Q: The target is aminopyrimidine aminohydrolase from Mycobacteriaceae: MLDELWAAATRHRFLAHVRDGTITDADFDRWLVQDAVFVADLLTFQARLLARAPRPAQATLAGGCAALVSELDWFDQQAAQRGIAMDQPVLPATSDYRKLLQRLDTAPYDTAVTALWVIEQVYLLAWTTAASDSSPYREFVEHWTDPGFAGYVRALEELATRDGHDELIAEVLSHEVAFWDMALTGG

The starting minibinder is: DKEEQLDILAVIFTILARELREVAEDDDDDSDEAIEIILKQLSSVLSSVEKYFGDDDEEFFRLILQ

Backbone model:
Amino acid sequence: MLDELWAAATRHRFLAHVRDGTITDADFDRWLVQDAVFVADLLTFQARLLARAPRPAQATLAGGCAALVSELDWFDQQAAQRGIAMDQPVLPATSDYRKLLQRLDTAPYDTAVTALWVIEQVYLLAWTTAASDSSPYREFVEHWTDPGFAGYVRALEELATRDGHDELIAEVLSHEVAFWDMALTGG
Amino acid sequence: DKEEQLDILAVIFTILARELREVAEDDDDDSDEAIEIILKQLSSVLSSVEKYFGDDDEEFFRLILQ
Repeated sequence: MLDELWAAATRHRFLAHVRDGTITDADFDRWLVQDAVFVADLLTFQARLLARAPRPAQATLAGGCAALVSELDWFDQQAAQRGIAMDQPVLPATSDYRKLLQRLDTAPYDTAVTALWVIEQVYLLAWTTAASDSSPYREFVEHWTDPGFAGYVRALEELATRDGHDELIAEVLSHEVAFWDMALTGG
Repeated sequence: DKEEQLDILAVIFTILARELREVAEDDDDDSDEAIEIILKQLSSVLSSVEKYFGDDDEEFFRLILQ
């Protein structure tokens, strides 16, 4: 059921641990390193999607690319602050997600942009659940719950086509769950 | 690779600059907010060019001024 997959991807135990302040440094840092790899992969995917996008979608997709460029700089800053080496091995969940993005490079535009919407919608909803009054991770919550980001996700939803894409949506959501699981388990 | 990344940044900049011109010409109540968002996006692209390609930024500017 898609509703159950949406819940699993957006209300995952990783996010509960972030909210409650019980996430270990090792688990959070693992997520951070792997998410930086994913964001670089997503930028490449979105740039290729933009190159084949219809004119009305171009501003939204280009704005998203600009946001990912800025986010990679931000991850570099976070890694430096934490003393984290970013050249760590790519874990299986991250590699599997990369394979999905590579497959979508040759999928119909409507399928690929729908996948992009699901990815960003998961981040908006997931980080909303991680908010707390005195979260040590406020910067991350604010990043993905910012009104500008919410507006971008809404614009992507308008470009997306839900009809005929239940299997695609389920597949993306399953990758999101596996990505959170990887952060908690080490791989 | 760096050459592909520079080309991507130039394409992104060109599309956002076009959108900025279109929003600025559209005398809409929401134009000021949209302009601010697009300017922030353009600033992010330029910051990335300077940070990662400072020695080669002449090529970036050549690409976007065509």

A: All structures and effects on binding discussed here are inferred by computation, not observed.

Q: The first candidate combines E19L in the binder's first helix with K51R in its second. What do the old residues touch, and what happens?

A: The starting design has no reliable docked position, so neither has known partners. Computed binding goes down. The candidate finds no clear position either, which leaves the loss unexplained.

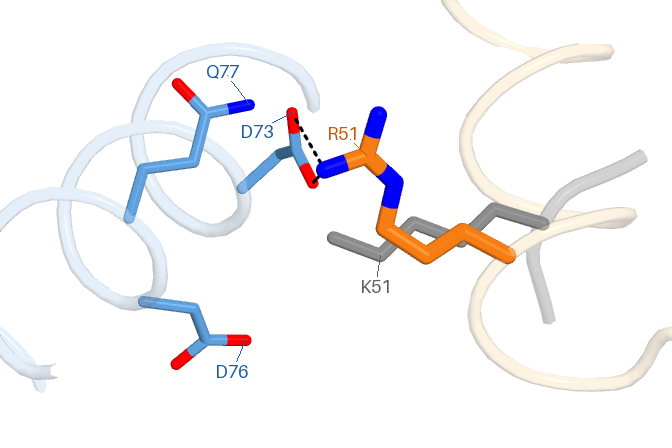
K51R near target D73, D76 and Q77, with the old side chain in gray, the new one in orange and target residues in blue. Each close-up shows one of several predicted models, with close polar atoms joined by dashes; a bond that most other predictions lack is treated as absent in the text.

Q: What about I12L with E19Q, both in the first helix?

A: Neither old residue has established contacts. This candidate scores below the starting design. Both mutations are conservative, one rearranging a hydrophobic side chain and the other removing a charge, and the placement stays uncertain.

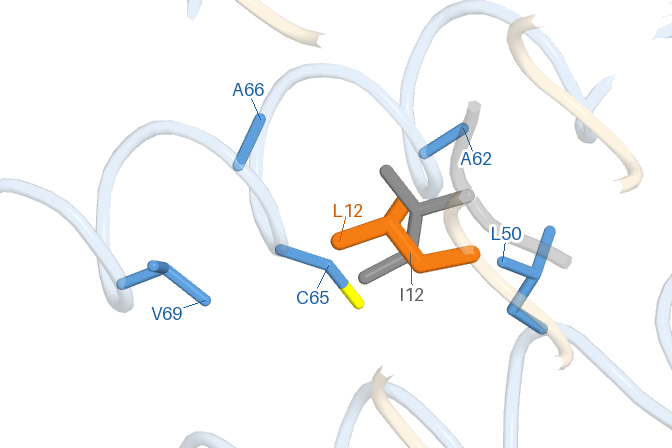
I12L with target L50, A62, C65, A66 and V69.

Q: And L16F alone, in the same helix?

A: L16 has no identifiable partner, and predicted affinity falls when it becomes phenylalanine. The larger ring yields no dependable pose from which to read a cause.

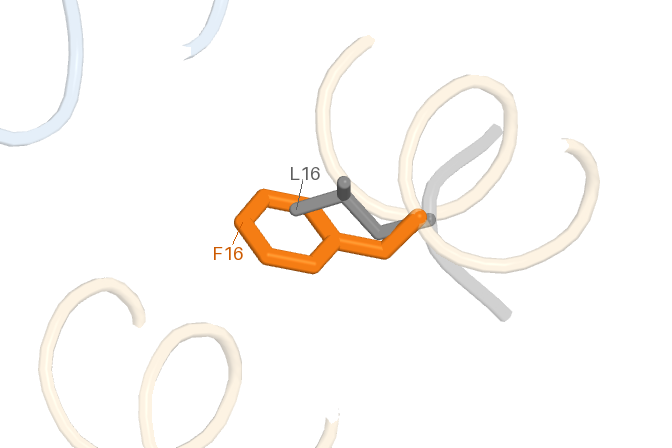
L16F, with no target residue near enough to be drawn.

Q: How does R18W fare with Q41I, one mutation in each helix?

A: The contacts of R18 and Q41 are unknown. The candidate is expected to be a weaker binder. Trading these two polar side chains for hydrophobic ones is not enough to settle it on the target.

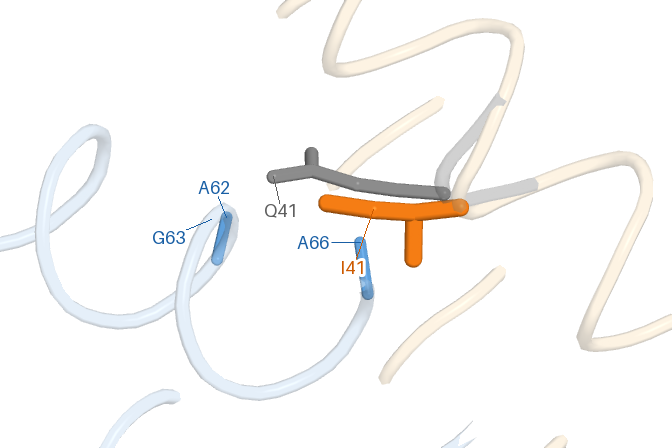
Q41I with target A62, G63 and A66.

Q: Suppose I15V accompanies L16F?

A: These first-helix neighbors also lack defined contacts, and computed binding goes down. Shrinking one while enlarging the other leaves the docking unresolved, so the starting design remains the parent sequence.

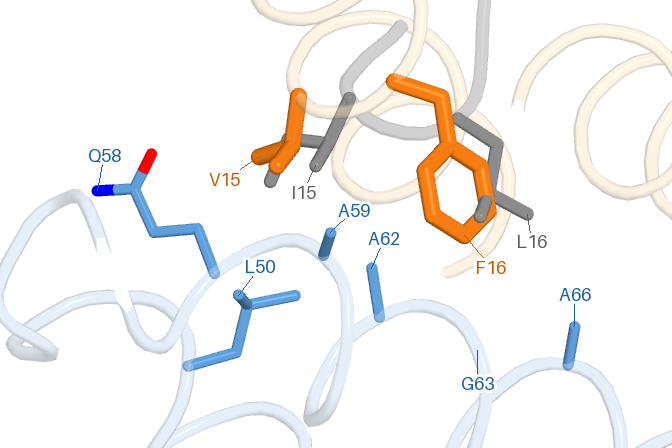
I15V and L16F with target L50, Q58, A59, A62, G63 and A66.

Q: What comes of Q5F with E19H, toward opposite ends of the first helix?

A: Neither Q5 nor E19 has a known partner. Predicted affinity rises sharply, and a well-defined complex appears. Binder F5 rests against target L43, and H19 against target A59. The two rings may help seat the helix along a largely hydrophobic stretch, though their contributions cannot be separated. Both mutations are carried into the new parent sequence.

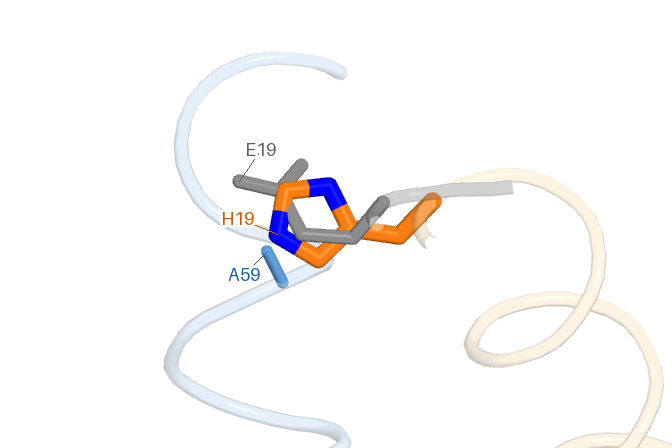
E19H with target A59.

Q: On that background, what do E4F and L16I do?

A: Binder E4 forms a salt bridge with target R48, and L16 lies against target A62. The candidate scores far below the parent sequence and loses its defined placement. Phenylalanine cannot supply the charge pairing, while isoleucine branches closer to the backbone than leucine and may fit differently. Either could be responsible.

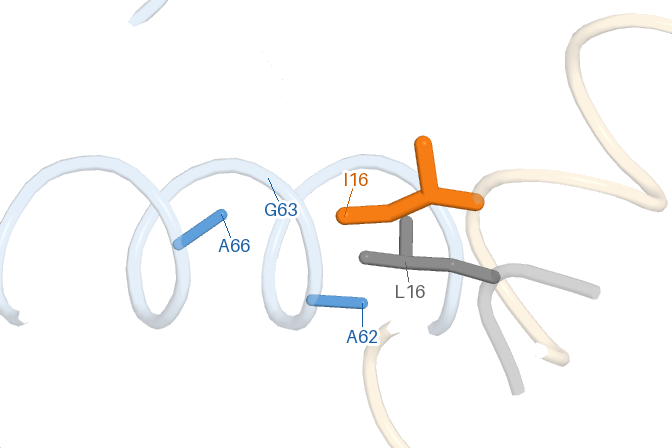
L16I with target A62, G63 and A66.

Q: How about I15W?

A: Binder I15 nestles among target L50, Q58 and A62. With tryptophan, computed binding goes down steeply and the pose becomes unreliable. The likely reason is that this space is too tight for a double ring.

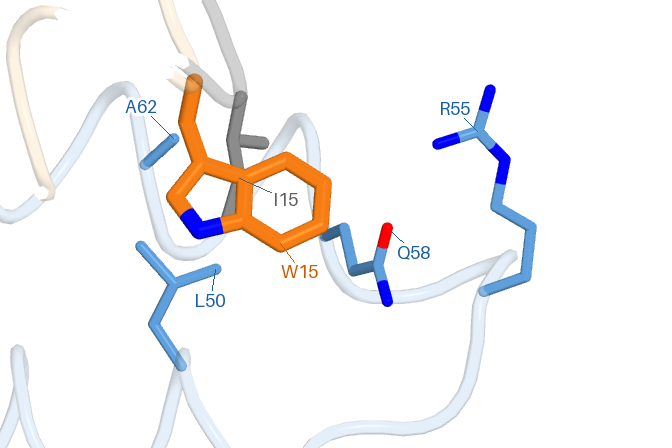
I15W with target L50, R55, Q58 and A62.

Q: One helical turn earlier, what does V11L do?

A: Binder V11 only grazes target L50. The mutant is expected to be a stronger binder. L11 packs properly against L50 and also reaches target A51, suggesting that the extra carbon fills a hydrophobic gap that valine leaves open. V11L joins the parent sequence.

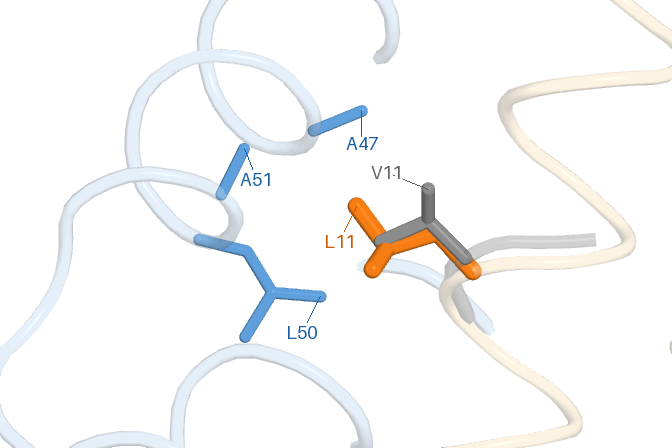
V11L with target A47, L50 and A51.

Q: What happens with Q41R in the second helix?

A: Binder Q41 sits against target A66. Predicted affinity falls. R41 keeps that contact, and binder I12 now touches A66 as well, so the contacts alone do not explain the decline. Possibly a long, charged side chain is poorly suited to a small nonpolar partner.

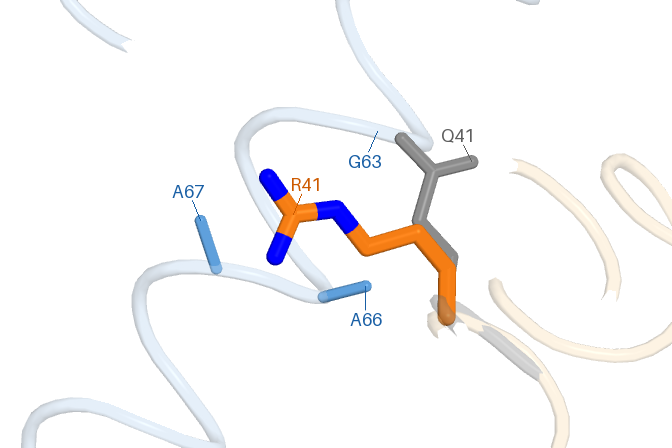
Q41R with target G63, A66 and A67.

Q: And I8V, back in the first helix?

A: Binder I8 spans target T44 and A47. The candidate scores below the parent sequence. V8 retains A47 but no longer reaches T44, so the shorter side chain probably covers too little of this patch.

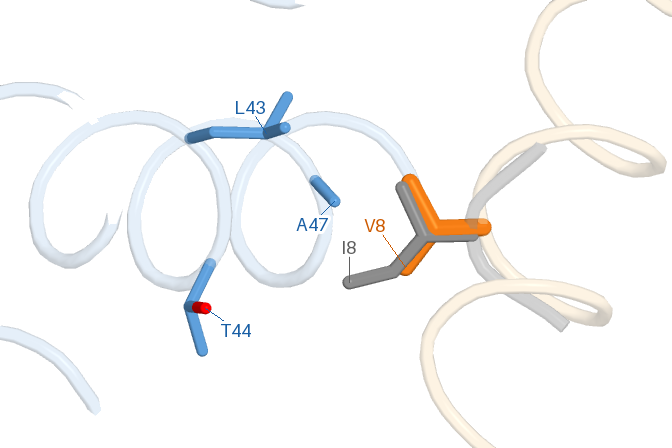
I8V with target L43, T44 and A47.

Q: What about I12W together with R18L?

A: Binder I12 packs against target C65. R18 lies along target R55, despite their shared positive charge, and hydrogen bonds to target Q58. Computed binding goes down heavily, and no trustworthy pose remains. Tryptophan may crowd the surface around C65, and leucine cannot make the hydrogen bond, but the blame cannot be divided between them.

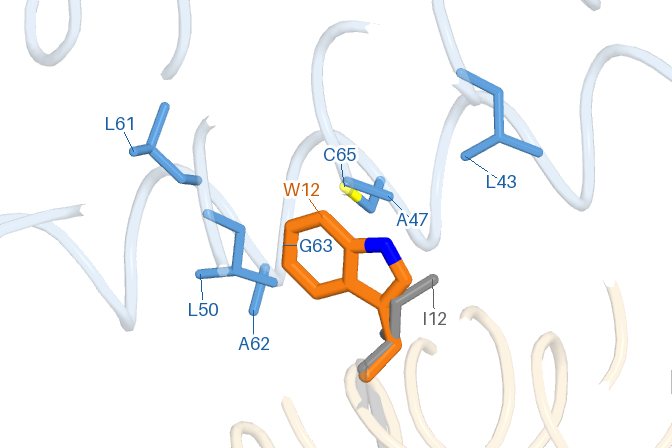
I12W with target L43, A47, L50, L61, A62, G63 and C65.

Q: What does H19W do?

A: Binder H19 rests on target A59. The mutant is expected to be a much weaker binder. W19 still touches A59, and binder Y52 gains a hydrogen bond to target D76. However, L11 loses target L50, and I15 loses target Q58 and A62. The bulkier ring seems to shift the helix, sacrificing central packing that the new hydrogen bond does not replace.

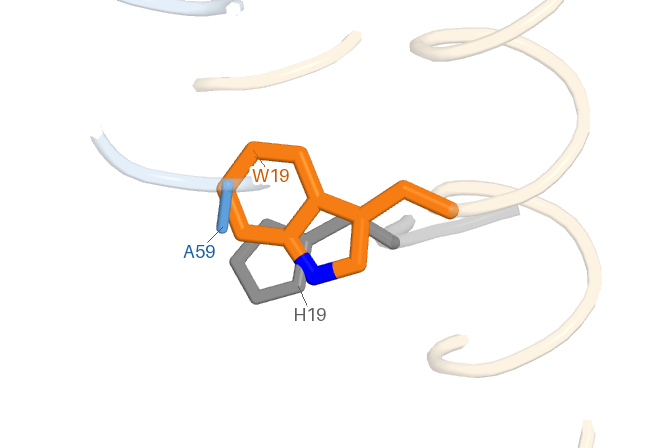
H19W with target A59.

Q: How do F5L and R18Y fare together?

A: In the current parent sequence, F5 only brushes target L43, while R18 still lies along target R55 and hydrogen bonds to Q58. Predicted affinity falls a long way. L5 has no lasting contact, and Y18 keeps the packing on R55 but loses the bond to Q58. Removing the like-charge pairing evidently does not offset the costs, which could come from either mutation.

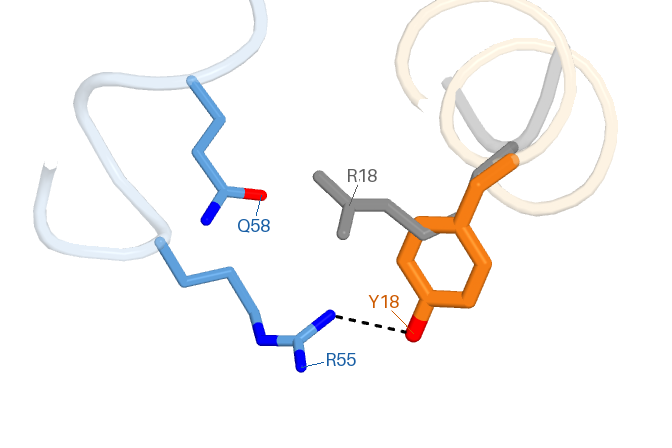
R18Y with target R55 and Q58.

Q: What about I8H with L39K?

A: Binder I8 covers target T44 and A47, whereas L39, in the second helix, makes no steady contact with the target. This candidate scores above the parent sequence, and both mutations are kept. H8 touches the same two residues and K39 stays off the interface, so the contacts offer no clear explanation. Histidine may preserve the reach that valine lacks while suiting the polar T44, or lysine may benefit the binder's own surface.

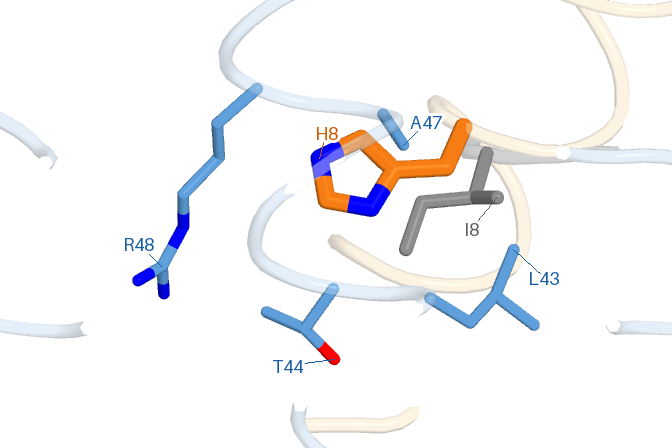
I8H with target L43, T44, A47 and R48.

Q: And I15V paired with A34I?

A: Binder I15 contacts target L50, Q58 and A62, while A34, in the second helix, has no regular partner on the target. Computed binding goes down markedly. V15 keeps all three partners and I34 gains none, so the cause is not visible in the contacts. Valine might fill the space less snugly, or the larger isoleucine might disturb the binder's fold.

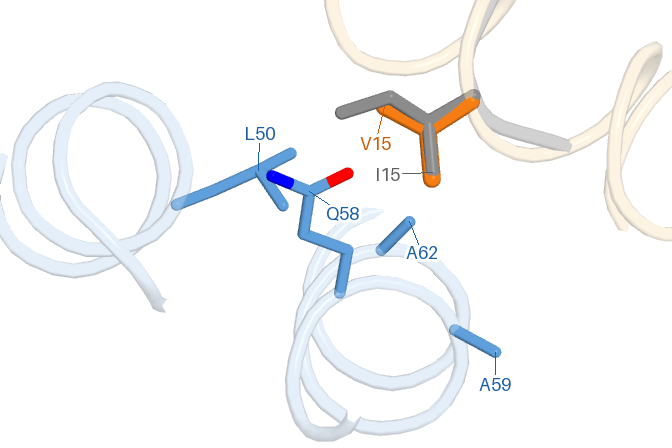
I15V with target L50, Q58, A59 and A62.

Q: Which design comes out best overall?

A: The one carrying Q5F, I8H, V11L, E19H and L39K. It has a confidently modelled interface and is expected to be a much stronger binder than the starting design.

Its sequence is: DKEEFLDHLALIFTILARHLREVAEDDDDDSDEAIEIIKKQLSSVLSSVEKYFGDDDEEFFRLILQ

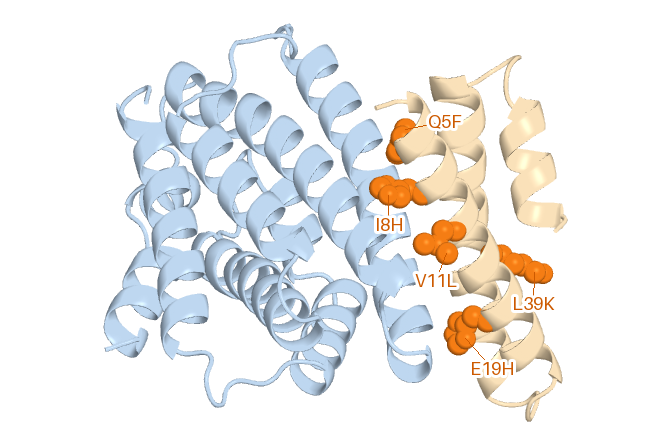
The whole final complex, with the target in pale blue, the binder in pale orange and side chains that differ from the start as orange spheres.

Q: What does this target want from a binder?

A: The predictions favor a helix that lays medium-sized hydrophobic side chains across a helical, alanine-rich surface. At the center, binder L11 covers target L50 and A51, I12 meets C65, I15 fits among L50, Q58 and A62, and L16 rests on A62. Size matters here: leucine is preferred to valine at position 11, and isoleucine to tryptophan at position 15.

On either side, binder position 8 appears to need enough reach for both target T44 and A47, and position 19 favors histidine over tryptophan against target A59. Phenylalanine at position 5 is worth retaining, although its contact is marginal and its benefit is never isolated.

Polar contacts frame this core. Binder E4 and E22 form salt bridges with target R48 and R55, and R18 hydrogen bonds to target Q58. From the second helix, Q41 packs on target A66, S44 hydrogen bonds to S70, and K51 pairs with D73 and D76. These positions appear to call for complementary charges or hydrogen-bonding groups, though most are not tested individually.

The predictions argue against tryptophan at binder positions 15 and 19, valine at 8 and arginine at 41. With less certainty, because the mutations come in pairs, they also discourage adding bulk at 12, shrinking I15, or replacing E4 or R18 with hydrophobic residues.